Side-chain replacements in a minibinder against a DUF2949 protein

The target was a DUF2949 domain-containing protein from Cyanophyceae.

Target sequence: MTNNSNLNLFTTEGETMSPANYSKFIDFLQKDLSISAASIDVALRHREQDPGPLPMILWQYGLVTLDQLNQIYDWLESAVV

Starting binder sequence: DNRAPKLIRLLNEDLGKKDQEIVELFEKLLDAAVNDEGNLEKIRKELLKKVEESGSEDFKVVFRAVDFWIRQDLKEKANQ

Folding the sequences together gives this model.
């Protein structure tokens, strides 16, 4: 249970994403990686039921390639610092 | 701290059937991140080698995720 869904983009232990960074992350997924809004919605629905890292959920359900996953983590490492 | 149980569950539920040696190295890495930071890089290098030798995209993905999470956890602890 969360007070703010924007705070649950990743596994929860001390790692949260601000609303502004969430918007930038979703924009990156859609525009730079061409991941469809439908695919992102699938991943977000699964994460609500079984919280875990969004990139892993995307991978588990076949929604990203390995190259896309590596780009996601590259982005997260530069943006979350 | 709920991170380790979730990572361990992902490793065991989806990947434990594929290569137990690699799964054990993941578990050692996660334990080292909490309990033995001095050995962390040694274990990371050994795990990366085994993951690359396996040719498994699933293990490569899990490695990237675990590596990212460990680095974020270490940053958080350093800020305390």
């Amino acid at each position: 249970m969360t007070n703010n869904s924007n705070l649950n983009l990743f596994t929860t232990e001390g790692e949260t994403m601000s609303p502004a960074n969430y918007s930038k992350f979703i924009d990156f997924l859609q525009k730079d990686l061409s991941i469809s809004a439908a695919s992102i919605d699938v991943a977000l629905r699964h994460r609500e039921q079984d919280p875990g890292p969004l990139p892993m959920i995307l991978w588990q359900y076949g929604l990203v390639t390995l190259d896309q996953l590596n780009q996601i983590y590259d982005w997260l490492e530069s943006a979350v610092v | 701290d709920n991170r380790a149980p979730k990572l361990i569950r992902l490793l065991n539920e989806d990947l434990g059937k594929k290569d137990q040696e690699i799964v054990e190295l993941f578990e050692k890495l996660l334990d080292a991140a909490v309990n033995d930071e001095g050995n962390l890089e040694k274990i990371r290098k050994e795990l990366l080698k085994k993951v690359e030798e396996s040719g498994s995209e699933d293990f490569k993905v899990v490695f990237r995720a675990v590596d990212f999470w460990i680095r974020q956890d270490l940053k958080e602890k350093a800020n305390q």

All structures and outcomes described here were computed, and none was confirmed by experiment.

(1) The first design put leucine in place of Val61, a residue of binder helix 4 that rested against the target's Met56, Trp59 and Leu69. The replacement was computed to be strongly unfavorable, and the starting binder remained the parent sequence. No reliable pose emerged, suggesting that this hydrophobic site had little room for a larger side chain.

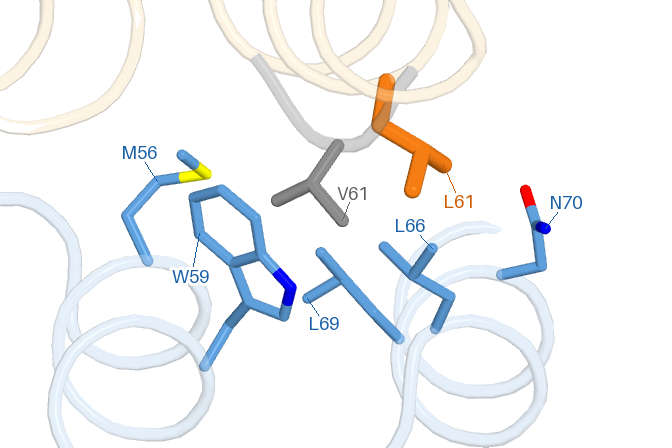
Leucine (orange) in place of binder Val61 (gray), with target Met56, Trp59, Leu66, Leu69 and Asn70 in blue. Here and below, any dashes link polar atoms that lie close in one sampled model; a bond that most other predictions lack is treated as absent in the text.

(2) Valine was tried in place of Arg64, which reached from helix 4 to hydrogen-bond with target Asn70, lie against Tyr73 and form salt bridges with Asp74 and Glu77. Computed binding went down sharply, and arginine stayed. The binder could not be placed with confidence, probably because a short, uncharged side chain could not supply those polar interactions.

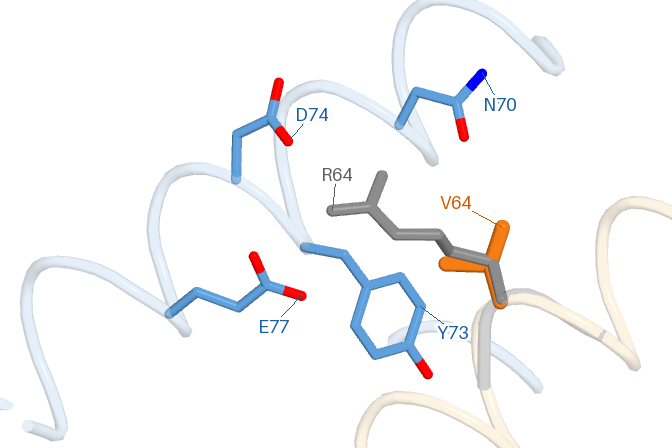
Valine in place of binder Arg64, laid onto the earlier pose beside target Asn70, Tyr73, Asp74 and Glu77.

(3) Leucine went in place of Glu57, a helix 4 residue touching the target's Trp59 and Leu66. The design ranked about level with the parent sequence and was set aside. The binder took a different pose in which the leucine found no lasting partner, so the added hydrophobic surface apparently went unused.

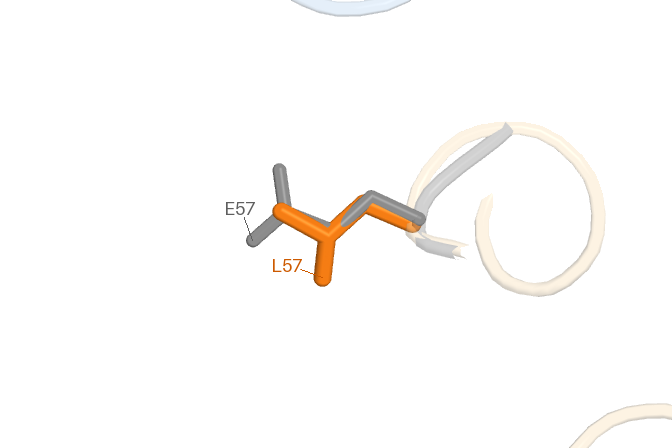
Leucine in place of binder Glu57, with the old binder laid onto the new pose.

(4) At the binder's N-terminus, threonine stood in place of Asp1, a loop residue without persistent target contact. Predicted binding was essentially unchanged, and aspartate was retained. Although the pose shifted, threonine likewise failed to engage the target.

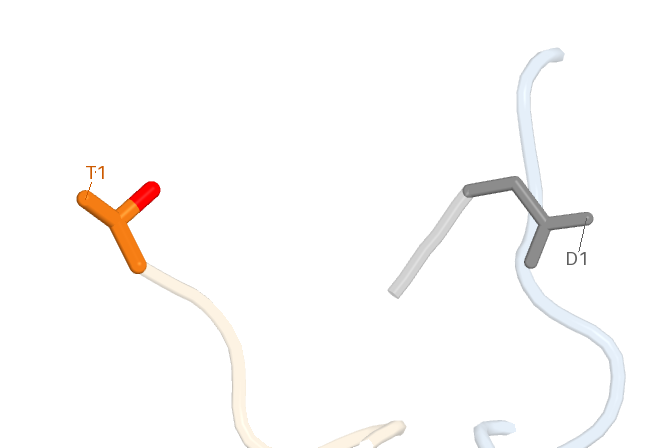
Threonine in place of binder Asp1, with the old binder superimposed on the new pose.

(5) This design carried asparagine in place of Arg71, the helix 4 partner in a salt bridge with target Glu77. It came out roughly even in the prediction and was not kept. Asparagine made no stable contact, and the binder sat differently. The bridge thus seemed dispensable, although the altered pose complicated that reading.

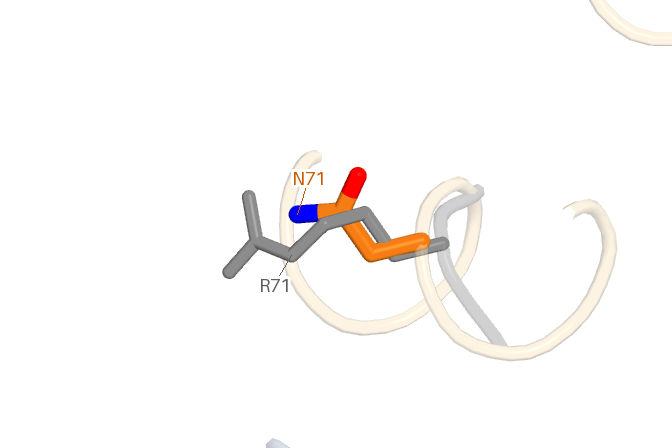
Asparagine in place of binder Arg71, with the old binder laid onto the new pose.

(6) Leucine was introduced in place of Asp58, which hydrogen-bonded from helix 4 to target Trp59. The replacement was computed to be about neutral, leaving the parent sequence unchanged. In a shifted pose, leucine lay against target Trp59 and Leu66, and binder Leu10 met target Met56. These gains may have been offset by packing lost at binder Glu57 and Val61.

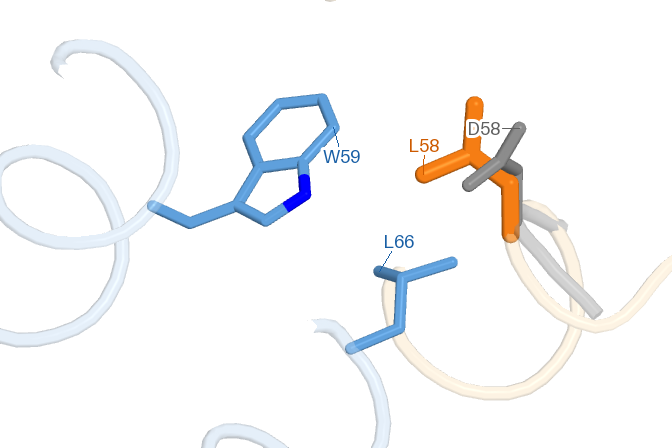
Leucine in place of binder Asp58 near target Trp59 and Leu66, with the old binder laid onto the new pose.

(7) In binder helix 1, phenylalanine was put in place of Lys6, which only grazed target Pro51. This was predicted to boost binding, and the design became the parent sequence. The ring covered target Gly52, Pro53, Met56, Ile57 and Gln60. As the pose shifted, binder Val62 reached target Trp59, while binder Glu57, Asp58 and Val61 gave up some contacts. Burial of a largely nonpolar patch under the ring probably outweighed those losses.

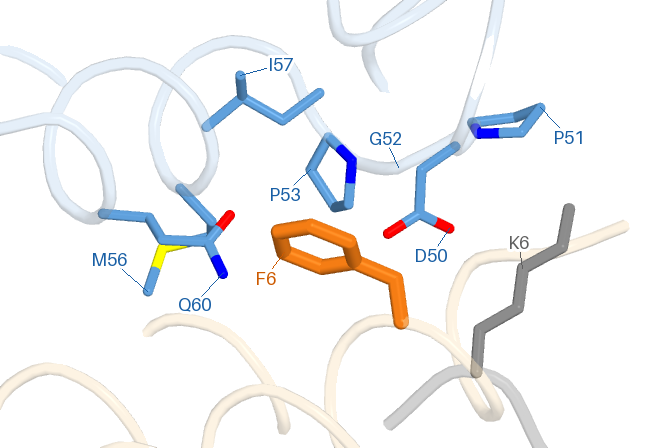
Phenylalanine in place of binder Lys6, with target Asp50 through Pro53, Met56, Ile57 and Gln60.

(8) Alanine was tried in place of Glu76, a helix 4 residue that brushed target Thr16. Computed binding hardly moved, and glutamate stayed. The pose shifted and alanine had no regular partner, consistent with the original contact contributing little.

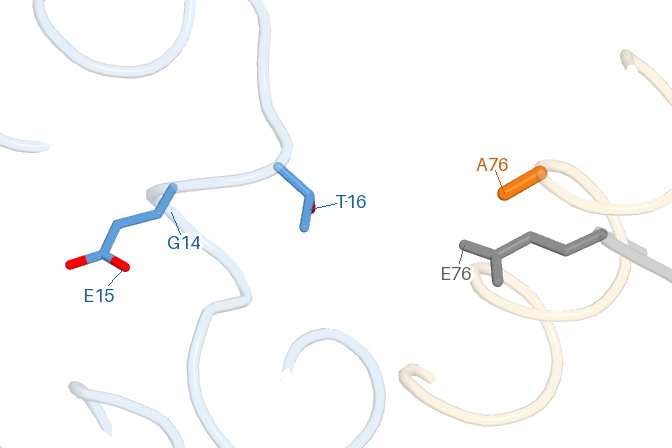
Alanine in place of binder Glu76, beside target Gly14, Glu15 and Thr16.

(9) Tyrosine went in place of Arg3, a helix 1 residue with no sustained hold on the target. The design ranked higher and was carried forward as the parent sequence. Tyrosine hydrogen-bonded to target Arg47 and lay along Pro51, Gly52 and Pro53, while binder Trp69 lost contact with target Pro53. The benefit plausibly came from engaging this loop, since proline and glycine offer surfaces against which a side chain can lie closely.

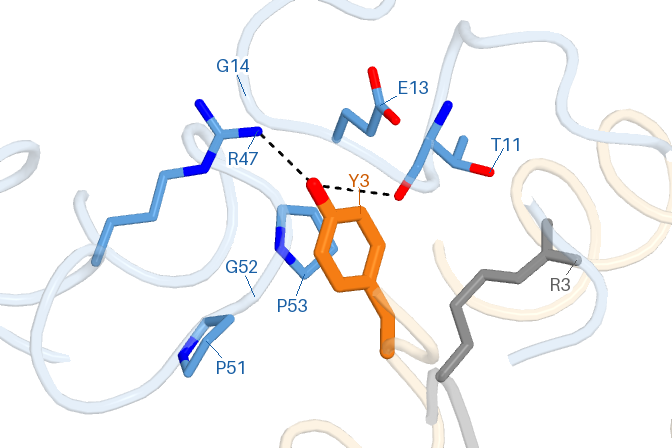
Tyrosine in place of binder Arg3, with target residues including Thr11, Arg47, Pro51, Gly52 and Pro53.

(10) Leucine stood in place of Phe68, whose ring extended from helix 4 to target Tyr73, Leu76, Glu77 and Val80. The design came out neither ahead nor behind in the prediction, so phenylalanine remained. In a shifted pose, leucine kept all these partners except Val80, suggesting that a smaller hydrophobic group sufficed.

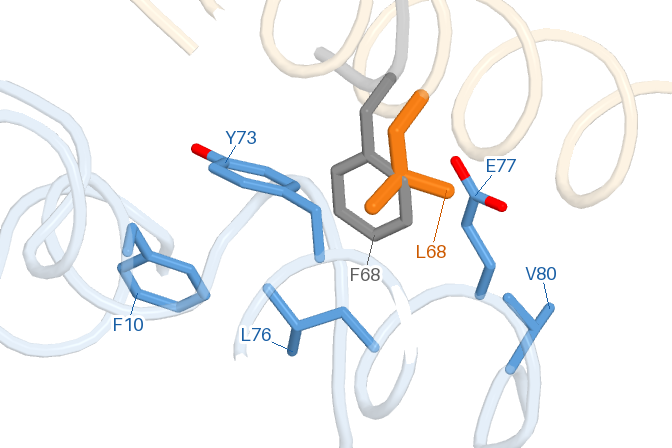
Leucine in place of binder Phe68, among target Phe10, Tyr73, Leu76, Glu77 and Val80.

(11) This design combined lysine in place of Asp14 with lysine in place of Arg64. The helix 1 aspartate had only skimmed target Gln60, whereas the arginine engaged target Asn70, Tyr73, Asp74 and Glu77. Computed binding went up, and both replacements entered the parent sequence. Binder Lys14 lay against target Trp59 and Gln60 and hydrogen-bonded to the latter's backbone. Binder Lys64 preserved the arginine's interactions, apart from those with target Glu77 and the Asn70 backbone. Elsewhere, binder Phe6 reached target Asp50 and binder Leu7 met target Pro53 and Met56, while binder Asp58 and Val61 left target Trp59. Closer engagement of helix 1 may explain the gain, but neither replacement could be credited alone.

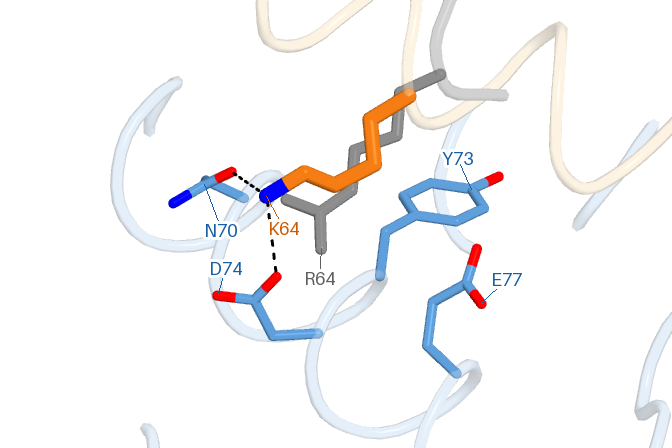
Lysine in place of binder Arg64, with target Asn70, Tyr73, Asp74 and Glu77.

(12) Glutamine was put in place of Asp1, which by now made glancing contact with target Thr11. The ranking stayed much the same, and the replacement was dropped. Glutamine merely brushed target Glu15, again implying a peripheral role for the binder's N-terminus.

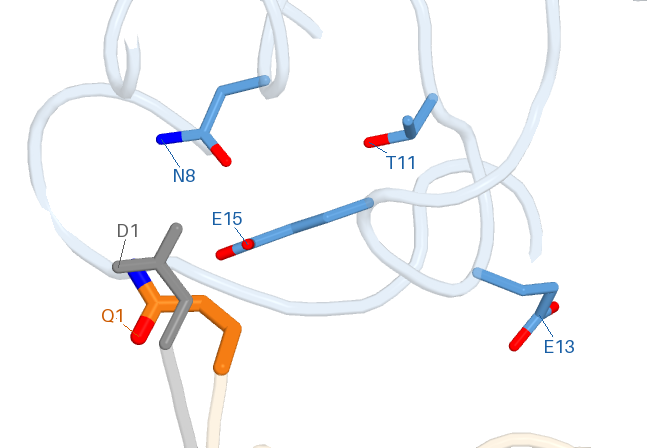
Glutamine in place of binder Asp1, near target Asn8, Thr11, Glu13 and Glu15.

(13) Glutamate went in place of Asp58, which in this parent sequence rested on target Leu66. No appreciable change in binding was predicted, and aspartate was kept. Glutamate touched the same residue with the same charge, so its extra length seemed to add nothing.

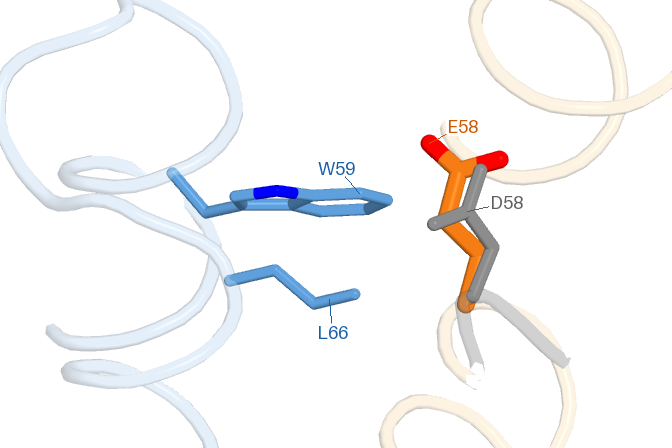
Glutamate in place of binder Asp58, beside target Trp59 and Leu66.

(14) Valine was tried in place of Glu57, another helix 4 neighbor of target Leu66. The replacement was computed to be roughly neutral and was not adopted. Valine maintained that packing, and binder Lys75 gained a hydrogen bond to the backbone of target Val81. As with leucine earlier, a nonpolar side chain here offered no evident advantage.

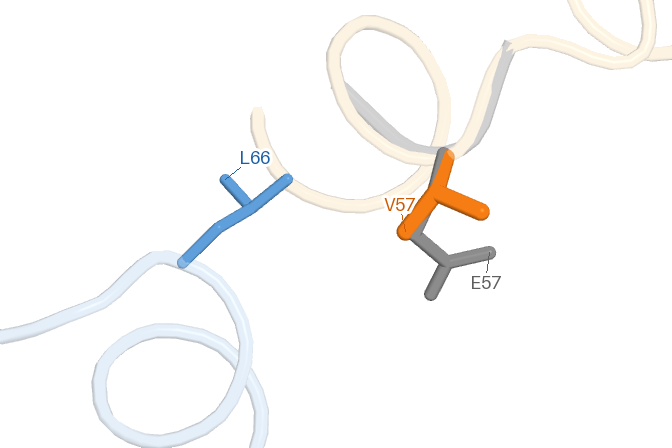
Valine in place of binder Glu57, next to target Leu66.

(15) Helix 1 received glutamate in place of Tyr3 and arginine in place of Lys14. The tyrosine had been hydrogen-bonding to the backbone of target Thr11 and covering Thr12 and Pro51 through Pro53, while the lysine held target Trp59 and Gln60. The design ranked alongside the parent sequence, which was retained. Binder Glu3 formed a salt bridge with target Arg47 and still touched Gly52 and Pro53. Binder Arg14 lay on target Trp59 and hydrogen-bonded to its backbone. These interactions, with new ones from binder Phe6, Gln72 and Lys75, may have compensated for those lost, although the individual effects could not be separated.

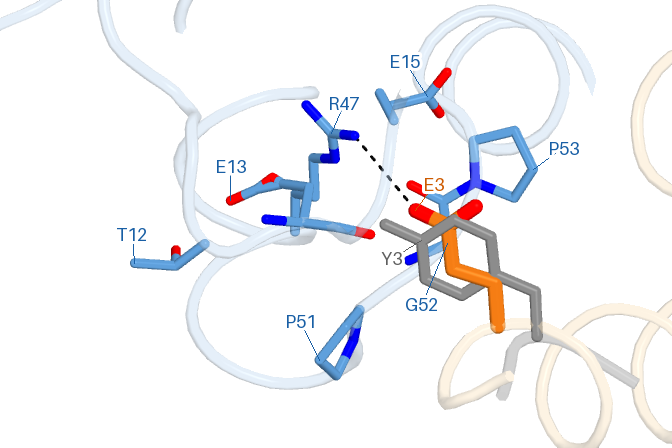
Glutamate in place of binder Tyr3, with target residues including Thr12, Arg47, Pro51, Gly52 and Pro53.

(16) Leucine was introduced in place of Lys64, which hydrogen-bonded to target Asn70, lay against Tyr73 and paired with Asp74. This was predicted to diminish binding greatly, and lysine stayed. Leucine still touched target Asn70 and Tyr73 but made neither the hydrogen bond nor the salt bridge. The pose shifted, with binder Val61 gaining packing and binder Tyr3 and Phe6 losing some. Together with the valine result at this position, this suggested a need for a long, positively charged side chain.

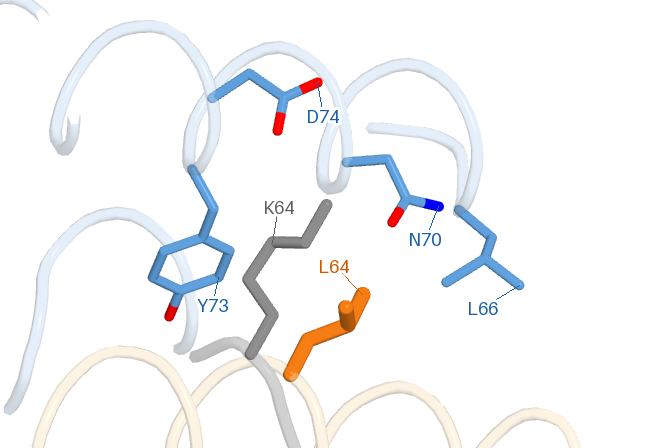
Leucine in place of binder Lys64, with target Leu66, Asn70, Tyr73 and Asp74.

Design 11 was the best overall, carrying Tyr3, Phe6, Lys14 and Lys64. It ranked far higher than the starting binder, and its interface was predicted with confidence.

Final binder sequence: DNYAPFLIRLLNEKLGKKDQEIVELFEKLLDAAVNDEGNLEKIRKELLKKVEESGSEDFKVVFKAVDFWIRQDLKEKANQ

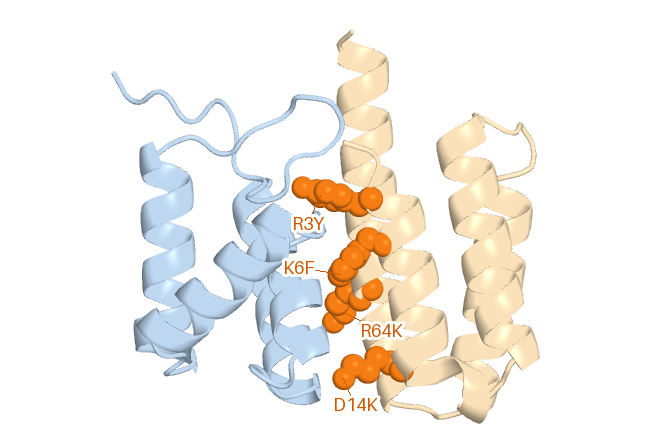
The final complex, with the target in pale blue, the binder in pale orange and side chains differing from the start as orange spheres.

The predictions favored a binder that held this target with helices 1 and 4. On helix 1, they favored an aromatic ring at position 6 over target Pro53, Met56 and Ile57, supported by binder Leu7 and Leu10 and by binder Arg9 pairing with target Asp50. Position 3 was best used to engage the target's loop at Gly52 and Pro53, as tyrosine did and as glutamate did in a paired replacement. Lysine or arginine at position 14 reached target Trp59, although neither was tested alone.

On helix 4, the predictions favored compact valine at position 61 and lysine or arginine at position 64, facing target Asn70 and Asp74, and they accepted either phenylalanine or leucine at position 68. The replacements tried at binder positions 1, 57, 58, 71 and 76 made little computed difference. The changes to avoid were added bulk at position 61, as judged from leucine, and a nonpolar side chain at position 64.